Substitutions in a minibinder against an Hpt domain-containing protein

The binder covered a mostly helical surface of its target, an Hpt domain-containing protein from the Bacteroidota/Chlorobiota group. This surface combined aromatic and aliphatic side chains with an acidic loop and several basic residues. All structures, and the consequences of every substitution, were computed rather than measured.

Target sequence: MNKNPKILKLIDEERIVSNFNVDGNVDKEFVGEILNVYVTDIPIMIKELETAFENKDAAILKFYAHKLSGNLLNLGCESLVELCRSIETSIKKNDFNPEVSLLIFELKKSITRLVNELFELKEKYPVSRNNQ

Starting binder sequence: MTEEEKEKIKKEIRVLIRAYANGIFVVEINVDDIDDEELEKEVKKIKEIQNSKDLDEEELYEKQSRVGELILRKIKRLLKELE

Computed backbone of the complex, before any changes:
Amino acid sequence: MNKNPKILKLIDEERIVSNFNVDGNVDKEFVGEILNVYVTDIPIMIKELETAFENKDAAILKFYAHKLSGNLLNLGCESLVELCRSIETSIKKNDFNPEVSLLIFELKKSITRLVNELFELKEKYPVSRNNQ
Amino acid sequence: MTEEEKEKIKKEIRVLIRAYANGIFVVEINVDDIDDEELEKEVKKIKEIQNSKDLDEEELYEKQSRVGELILRKIKRLLKELE
């Protein structure tokens, strides 16, 4: 019987958590808050990236590929960072060919998995409702 | 420390979290309200570099990393004050 191991995780949890660790004390609420930022922003960025590709808007496409790669790097998603950089490199050559479309399709599939992982990770880091 | 003072610090951390996530696009987040001259200065440098025709992307990533490090250091300092 074959099991799907969790070793396919995209997110480096410790990289995120360490940013809120002071003298061994982790502020879990703020970990949850930055996870909320990623869950909100990443779906928007991939949608804008796709739209820019469809419109052949090189400037906007490069903008969102670059911004998304920054978020992916902060999450420790190294292979997705490289995918974003491959897309960016192709667009610098004004190459809106089908190979770039396949890279974007692969990125979108991986982002779907990433967002699911973010929702799972958020369960460990609840955020208080009454913070202003 | 009062609850009002703690909440003010927490609000500042939330602004910094958003700025950290935006990286080179911190202009979309009003970091000027953080009252940190070093951070403001480094963000202004990124704006100047982004307007340059000769900017290579490696230099931009290096400057983004520097701003990110300043933001994280400030977050950790503020977390220590909440302690």
């Amino acid at each position: 019987m074959n099991k799907n191991p969790k070793i396919l995780k995209l997110i480096d949890e410790e990289r995120i958590v360490s940013n809120f660790n002071v003298d061994g004390n982790v502020d879990k609420e703020f970990v949850g808050e930055i996870l909320n930022v990623y869950v909100t922003d990443i779906p928007i960025m991939i949608k804008e990236l796709e739209t820019a590709f469809e419109n052949k808007d090189a400037a906007i496409l490069k903008f969102y590929a670059h911004k998304l790669s920054g978020n992916l790097l902060n999450l420790g998603c190294e292979s997705l960072v490289e995918l974003c950089r491959s897309i960016e490199t192709s667009i610098k050559k004004n190459d809106f060919n089908p190979e770039v479309s396949l890279l974007i399709f692969e990125l979108k599939k991986s982002i779907t998995r990433l967002v699911n992982e973010l929702f799972e990770l958020k369960e460990k880091y609840p955020v208080s409702r009454n913070n202003q | 420390m009062t609850e009002e003072e703690k909440e003010k610090i927490k609000k500042e951390i939330r602004v910094l979290i958003r700025a950290y996530a935006n990286g080179i696009f911190v202009v979309e987040i009003n970091v000027d309200d953080i009252d940190d001259e070093e951070l403001e200065k480094e963000v202004k440098k990124i704006k100047e570099i982004q307007n340059s025709k000769d900017l290579d992307e490696e230099e931009l990533y290096e400057k983004q990393s520097r701003v990110g490090e300043l933001i994280l250091r400030k977050i950790k300092r503020l977390l220590k004050e909440l302690e």

The 83-residue binder initially laid its first helix across target Phe30, Ile34 and Val37, while its third helix ran from target His66 to the region around target Phe20. Each round altered the template, meaning the best design so far, which remained in use unless a variant surpassed it. Residues below belong to the binder unless assigned to the target.

1. Gln64Ser with Leu82Thr had a negative predicted effect. Gln64, in the third helix, had grazed target His66, whereas the shorter serine made no stable contact, and neither residue at position 82 engaged the target. The cost may have been indirect, since Tyr61, Lys76 and Lys80 each lost a polar interaction.

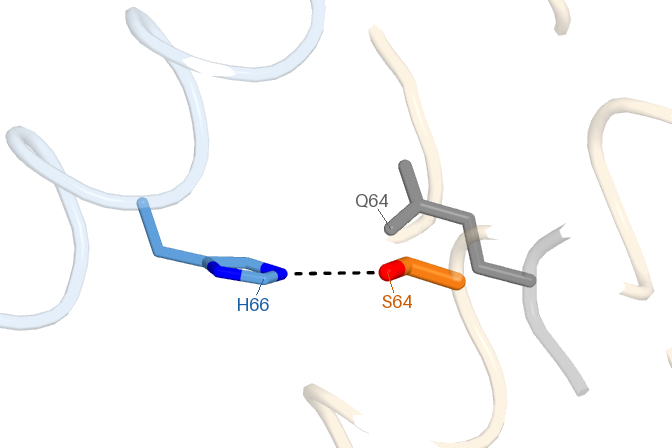
Gln64Ser beside target His66, with the old side chain gray, the new one orange and target residues blue. These views use one predicted model apiece and draw its polar contacts as dashes; the description keeps to bonds found in a majority of the models.

2. Tyr61Glu and Lys80Gln left predicted binding essentially unchanged. Glutamate still rested against target His66 but lacked the tyrosine's hydrogen bonds to target His66 and Ser69. Gln80 stayed on target Val22 without the lysine's salt bridge to target Asp23. These bonds appeared dispensable, at least in this combination.

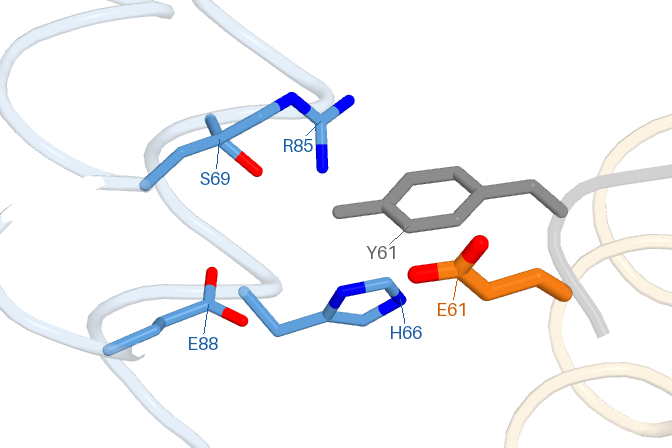
Tyr61Glu with target His66, Ser69, Arg85 and Glu88.

3. The variant carrying Tyr61Gln and Leu82Ser was a far poorer predicted binder. It could not be placed reliably, so its contacts offered no explanation. Tyr61 had bonded to the target and Leu82 had not, although a small polar serine might have disturbed the binder's own packing.

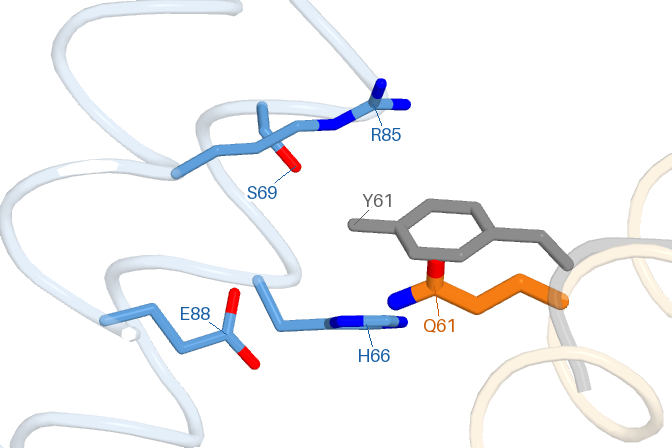
Tyr61Gln, laid onto the template's pose, with target His66, Ser69, Arg85 and Glu88.

4. For Glu28Lys and Lys76Arg, the predicted effect was negative. The loop residue at position 28 lost a marginal contact with target Phe63. Lys76 had lain against target Asn19 and Val22 and hydrogen-bonded to the backbone of target Ser18. Arginine only brushed these residues, suggesting that positive charge alone was insufficient.

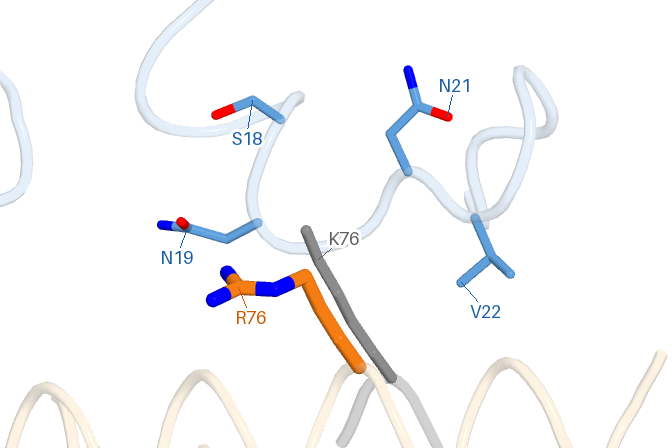
Lys76Arg with target Ser18, Asn19, Asn21 and Val22.

5. Asn22Leu with Glu57Val gave a poorer predicted binder. In the first helix, Leu22 improved on the asparagine's faint contacts, meeting target Val37 and Asp41 and forming a backbone hydrogen bond to target Lys67. Val57, however, lacked the glutamate's salt bridge to target Lys92. That loss, or placing a hydrocarbon against an aspartate, may have outweighed the added packing.

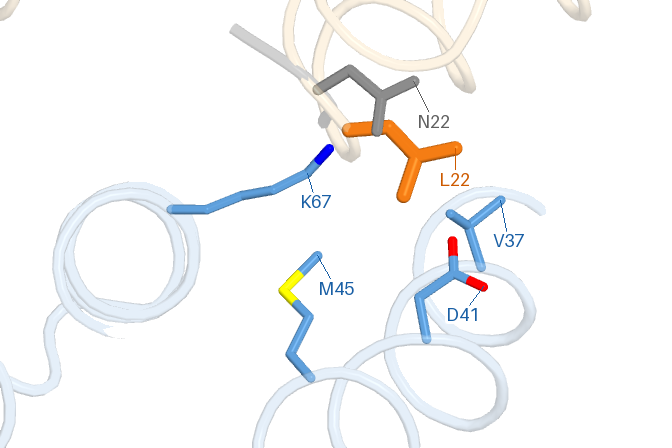
Asn22Leu with target Val37, Asp41, Met45 and Lys67.

6. Arg14Asp and Phe25Lys had a strongly negative predicted effect, and no dependable pose emerged. In the template, Arg14 formed a salt bridge with target Glu33, which an aspartate would be expected to repel. The loop residue Phe25 had leaned on target Phe63 and Lys67, but its share in the outcome could not be separated.

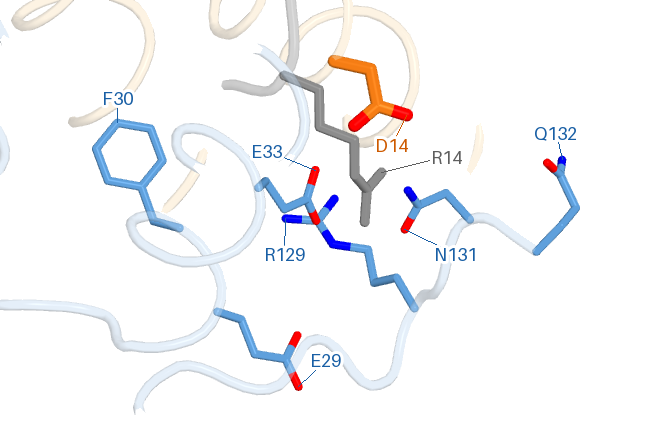
Arg14Asp with target Glu29, Phe30 and Glu33.

7. With Glu57Tyr and Lys76Glu, the design became a much poorer predicted binder. Tyr57 skimmed target Lys62, His66 and Glu88 without replacing the salt bridge. Glu76 lost the bond to target Ser18, plausibly because a carboxylate cannot donate a hydrogen bond to a backbone carbonyl. Lys80 also parted from target Asp23.

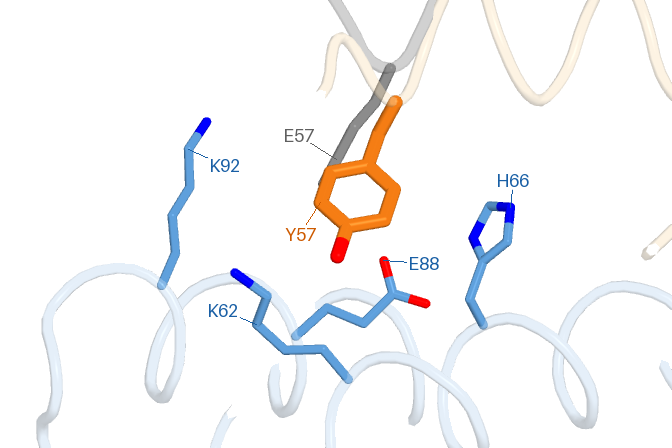
Glu57Tyr with target Lys62, His66, Glu88 and Lys92.

8. The predicted effect of Ile17Val with Ala21Thr was strongly negative. Ile17 had sat among target Phe20, Phe30 and Ile34, and Ala21 against target Val37 and Tyr38. The variant's pose was too uncertain to interpret, but shortening one side chain and adding a hydroxyl to the other may have suited this hydrophobic patch badly.

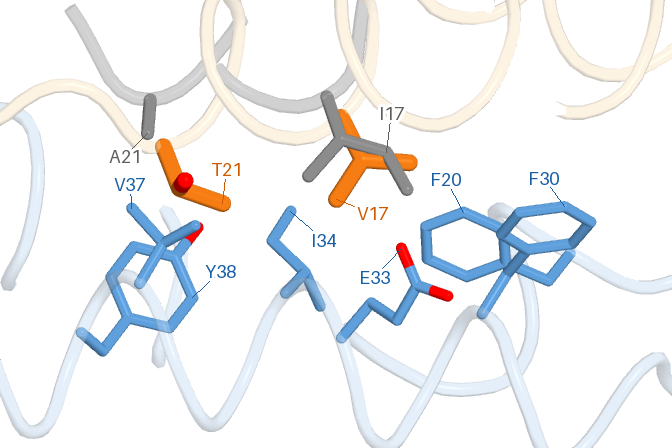
Ile17Val and Ala21Thr, laid onto the template's pose, with target Phe20, Phe30, Ile34, Val37 and Tyr38.

9. Arg14Gln with Lys76Tyr produced a far poorer predicted binder. Neutral Gln14 scarcely reached target Glu33, and Tyr76 retained only the contact with target Val22. Perhaps because both polar anchors were gone, the binder shifted, and Leu72 and Ile75 replaced Lys10 and Ile13 on target Phe30.

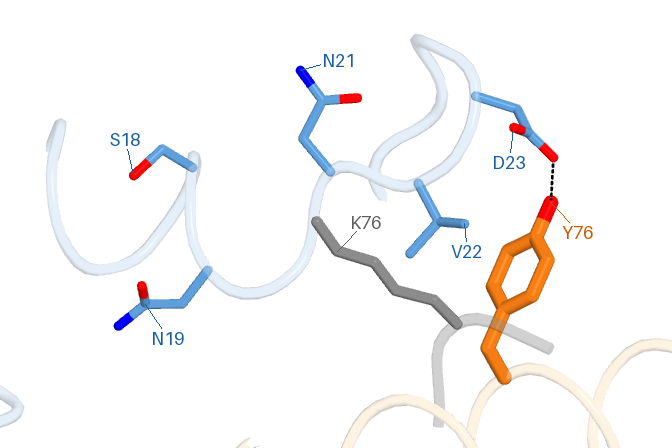
Lys76Tyr with target Ser18, Asn19, Asn21, Val22 and Asp23.

10. Ile13Tyr and Leu72Tyr had a large negative predicted effect. Tyr13 remained on target Phe30, while Tyr72 exchanged the leucine's packing against target Asn19 for a hydrogen bond to the backbone of target Asn21. The binder moved, possibly to accommodate the larger rings, and Arg14 lost its salt bridge.

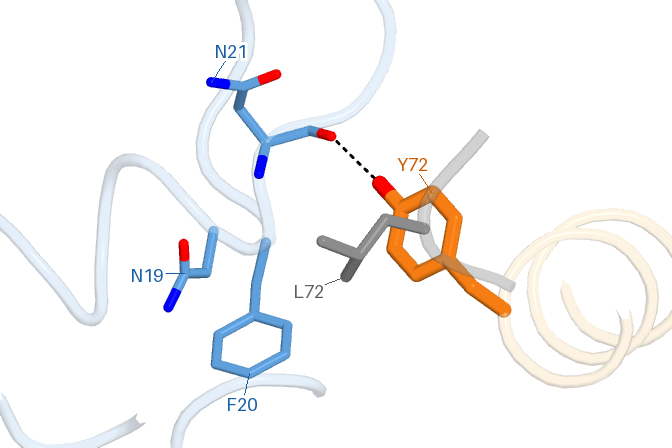
Leu72Tyr with target Asn19, Phe20 and Asn21.

11. Combining Lys10Tyr and Lys76Asn yielded a poorer predicted binder. Tyr10 preserved the contact with target Phe30 and added one with target Arg129. Asn76 made only glancing contacts from target Asn19 to Val22, and was probably too short to reach the backbone of target Ser18.

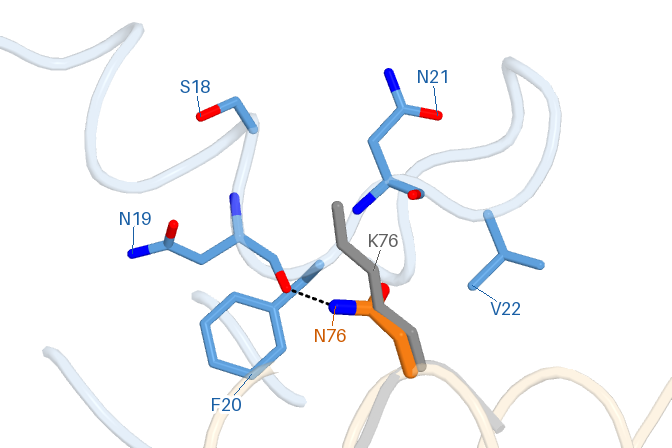
Lys76Asn with target Ser18, Asn19, Phe20, Asn21 and Val22.

12. For Arg14Ile with Lys80Arg, the predicted effect was strongly negative. Ile14 lay against target Phe30 and Glu33 but could not form a salt bridge, Arg80 held no lasting contact, and the pose changed. Since round 2 had tolerated losing the bridge at position 80, the charge at position 14 seemed the more important loss.

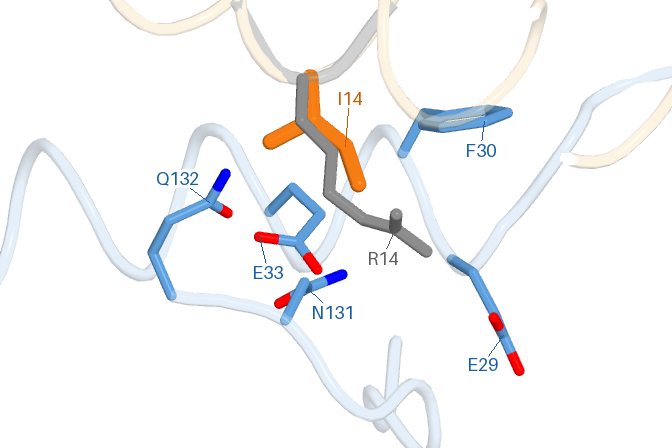
Arg14Ile with target Glu29, Phe30 and Glu33.

13. The predicted effect of Glu7Gln and Leu60His was neutral. Position 7 gave up a faint contact with target Gln132, and His60 sat more loosely against target His66 than leucine had. Arg14 gained packing on target Phe30. Both substituted positions appeared peripheral.

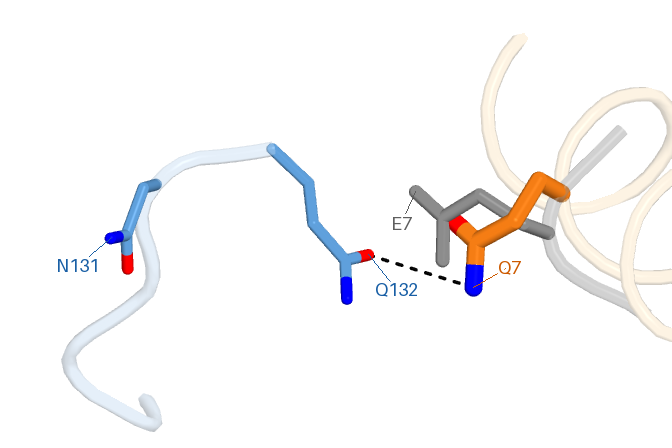
Glu7Gln with target Asn131 and Gln132.

14. Ile13Leu together with Tyr61Phe made a much poorer predicted binder. Leu13 withdrew from target Phe30, while Phe61, lacking a hydroxyl, formed no hydrogen bonds and only grazed target His66. Lys76 also released target Ser18. Because round 2 had done without the Tyr61 bonds, lost packing was a likelier explanation.

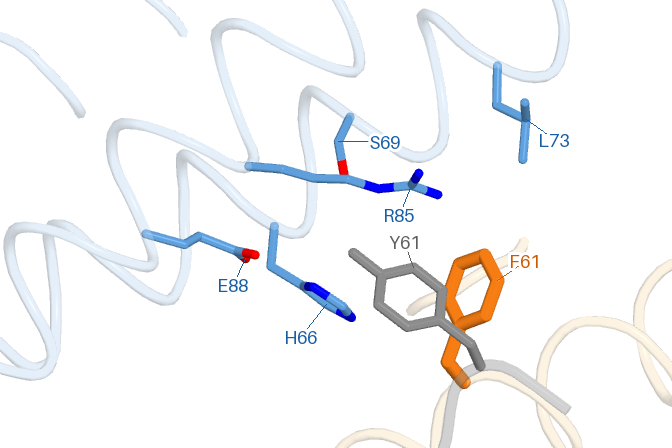
Tyr61Phe with target His66, Ser69, Leu73, Arg85 and Glu88.

15. Tyr20Phe and Lys80Pro had a negative predicted effect. The new phenylalanine still lay against target Ile34 and Asn74, with a backbone hydrogen bond to the latter. Pro80 lost the salt bridge and most of its contact with target Val22, and may have distorted the end of the third helix.

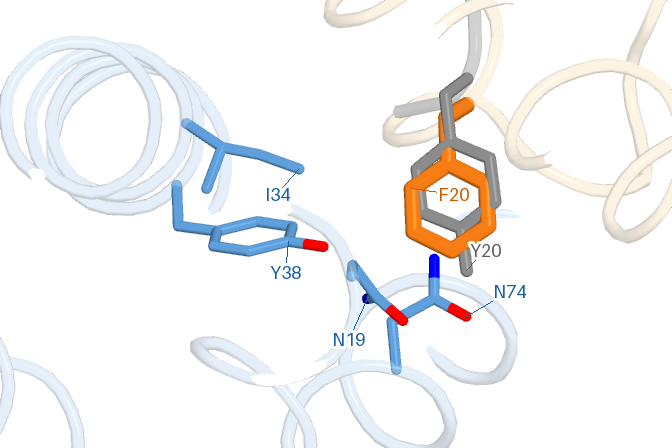
Tyr20Phe with target Asn19, Ile34, Tyr38 and Asn74.

16. Ala21Val and Phe25Ala gave a better predicted binder, which became the template. Val21 kept the contacts with target Val37 and Tyr38 and the backbone hydrogen bond to target Asn71, whereas Ala25 abandoned target Phe63 and Lys67. The binder shifted, bringing Ile17 onto target Val37 and Asn22 onto target Asp41, while Lys10 and Ile13 left target Phe30. Valine may have filled the hydrophobic patch more fully, or removing the ring may have let the helix settle.

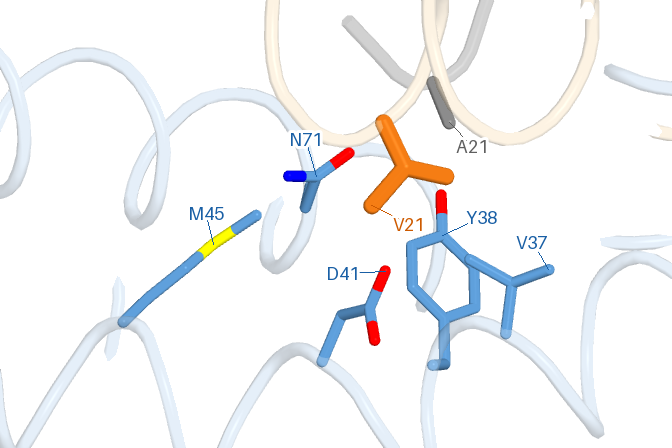
Ala21Val with target Val37, Tyr38, Asp41, Met45 and Asn71.

17. The predicted effect of Ala25Asp with Lys47Glu was positive, and both were carried forward. Asp25 merely brushed target Phe63, and position 47, in the second helix, had no stable target contact before or after. Lys10 and Ile13 returned to target Phe30 and Ile17 to target Phe20, although Arg18 lost its salt bridge to target Asp41. The substituted residues' own contacts did not explain the gain.

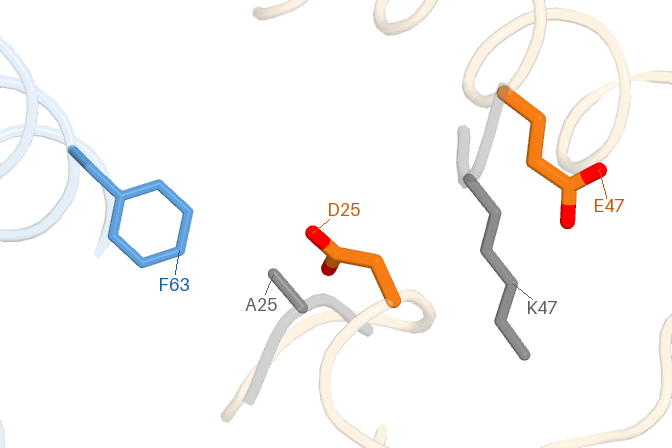
Ala25Asp and Lys47Glu, with target Phe63.

18. Lys76Tyr with Leu79Tyr resulted in a far poorer predicted binder. Tyr76 again kept only target Val22. Leu79 had nestled among target Phe20, Val22, Asp27 and Phe30, but tyrosine retained just the last, suggesting that it was too bulky. The binder was displaced, and Arg14 lost its salt bridge to target Glu33.

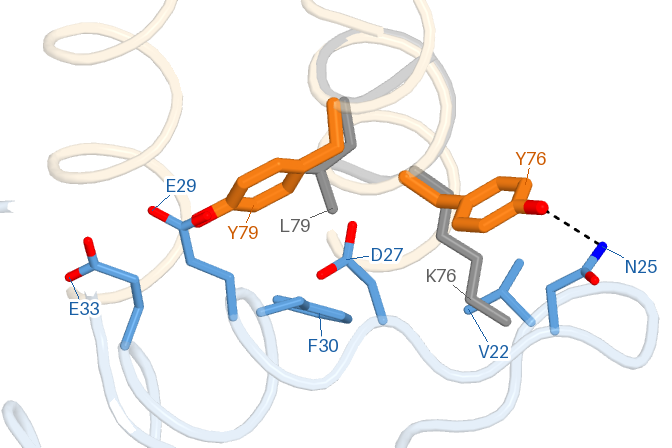
Leu79Tyr and Lys76Tyr, with the old binder laid onto the new pose, near target Val22, Asp27 and Phe30.

The best predicted binder overall came from round 17. It differed from the start by Ala21Val, Phe25Asp and Lys47Glu, and its interface was modelled with confidence.

Final binder sequence: MTEEEKEKIKKEIRVLIRAYVNGIDVVEINVDDIDDEELEKEVKKIEEIQNSKDLDEEELYEKQSRVGELILRKIKRLLKELE

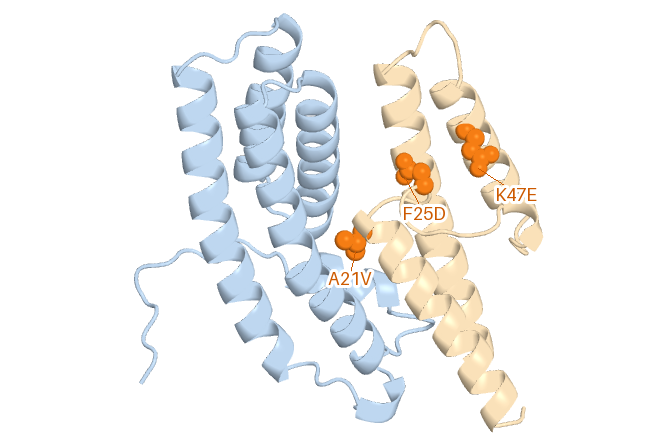
The final complex, with the target pale blue, the binder pale orange and side chains that differ from the start shown as orange spheres.

Because substitutions came in pairs, preferences at single positions remained inferences. The predictions favored aliphatic side chains at positions 13, 17, 21, 75 and 79 against the hydrophobic surface formed by target Phe20, Phe30, Ile34, Val37 and Tyr38, with Tyr20 bonded to target Asn74. They also favored two polar anchors, Arg14 paired with target Glu33 and Lys76 reaching the backbone of target Ser18, since every variant replacing either fared worse. Position 25 needed no aromatic ring, and positions 7, 60, 61 and 80 tolerated some polar replacements. The changes to avoid were loss of either anchor, bulky tyrosines at positions 13, 72 or 79, a shorter side chain at 17 combined with a hydroxyl at 21, and proline at the end of the third helix.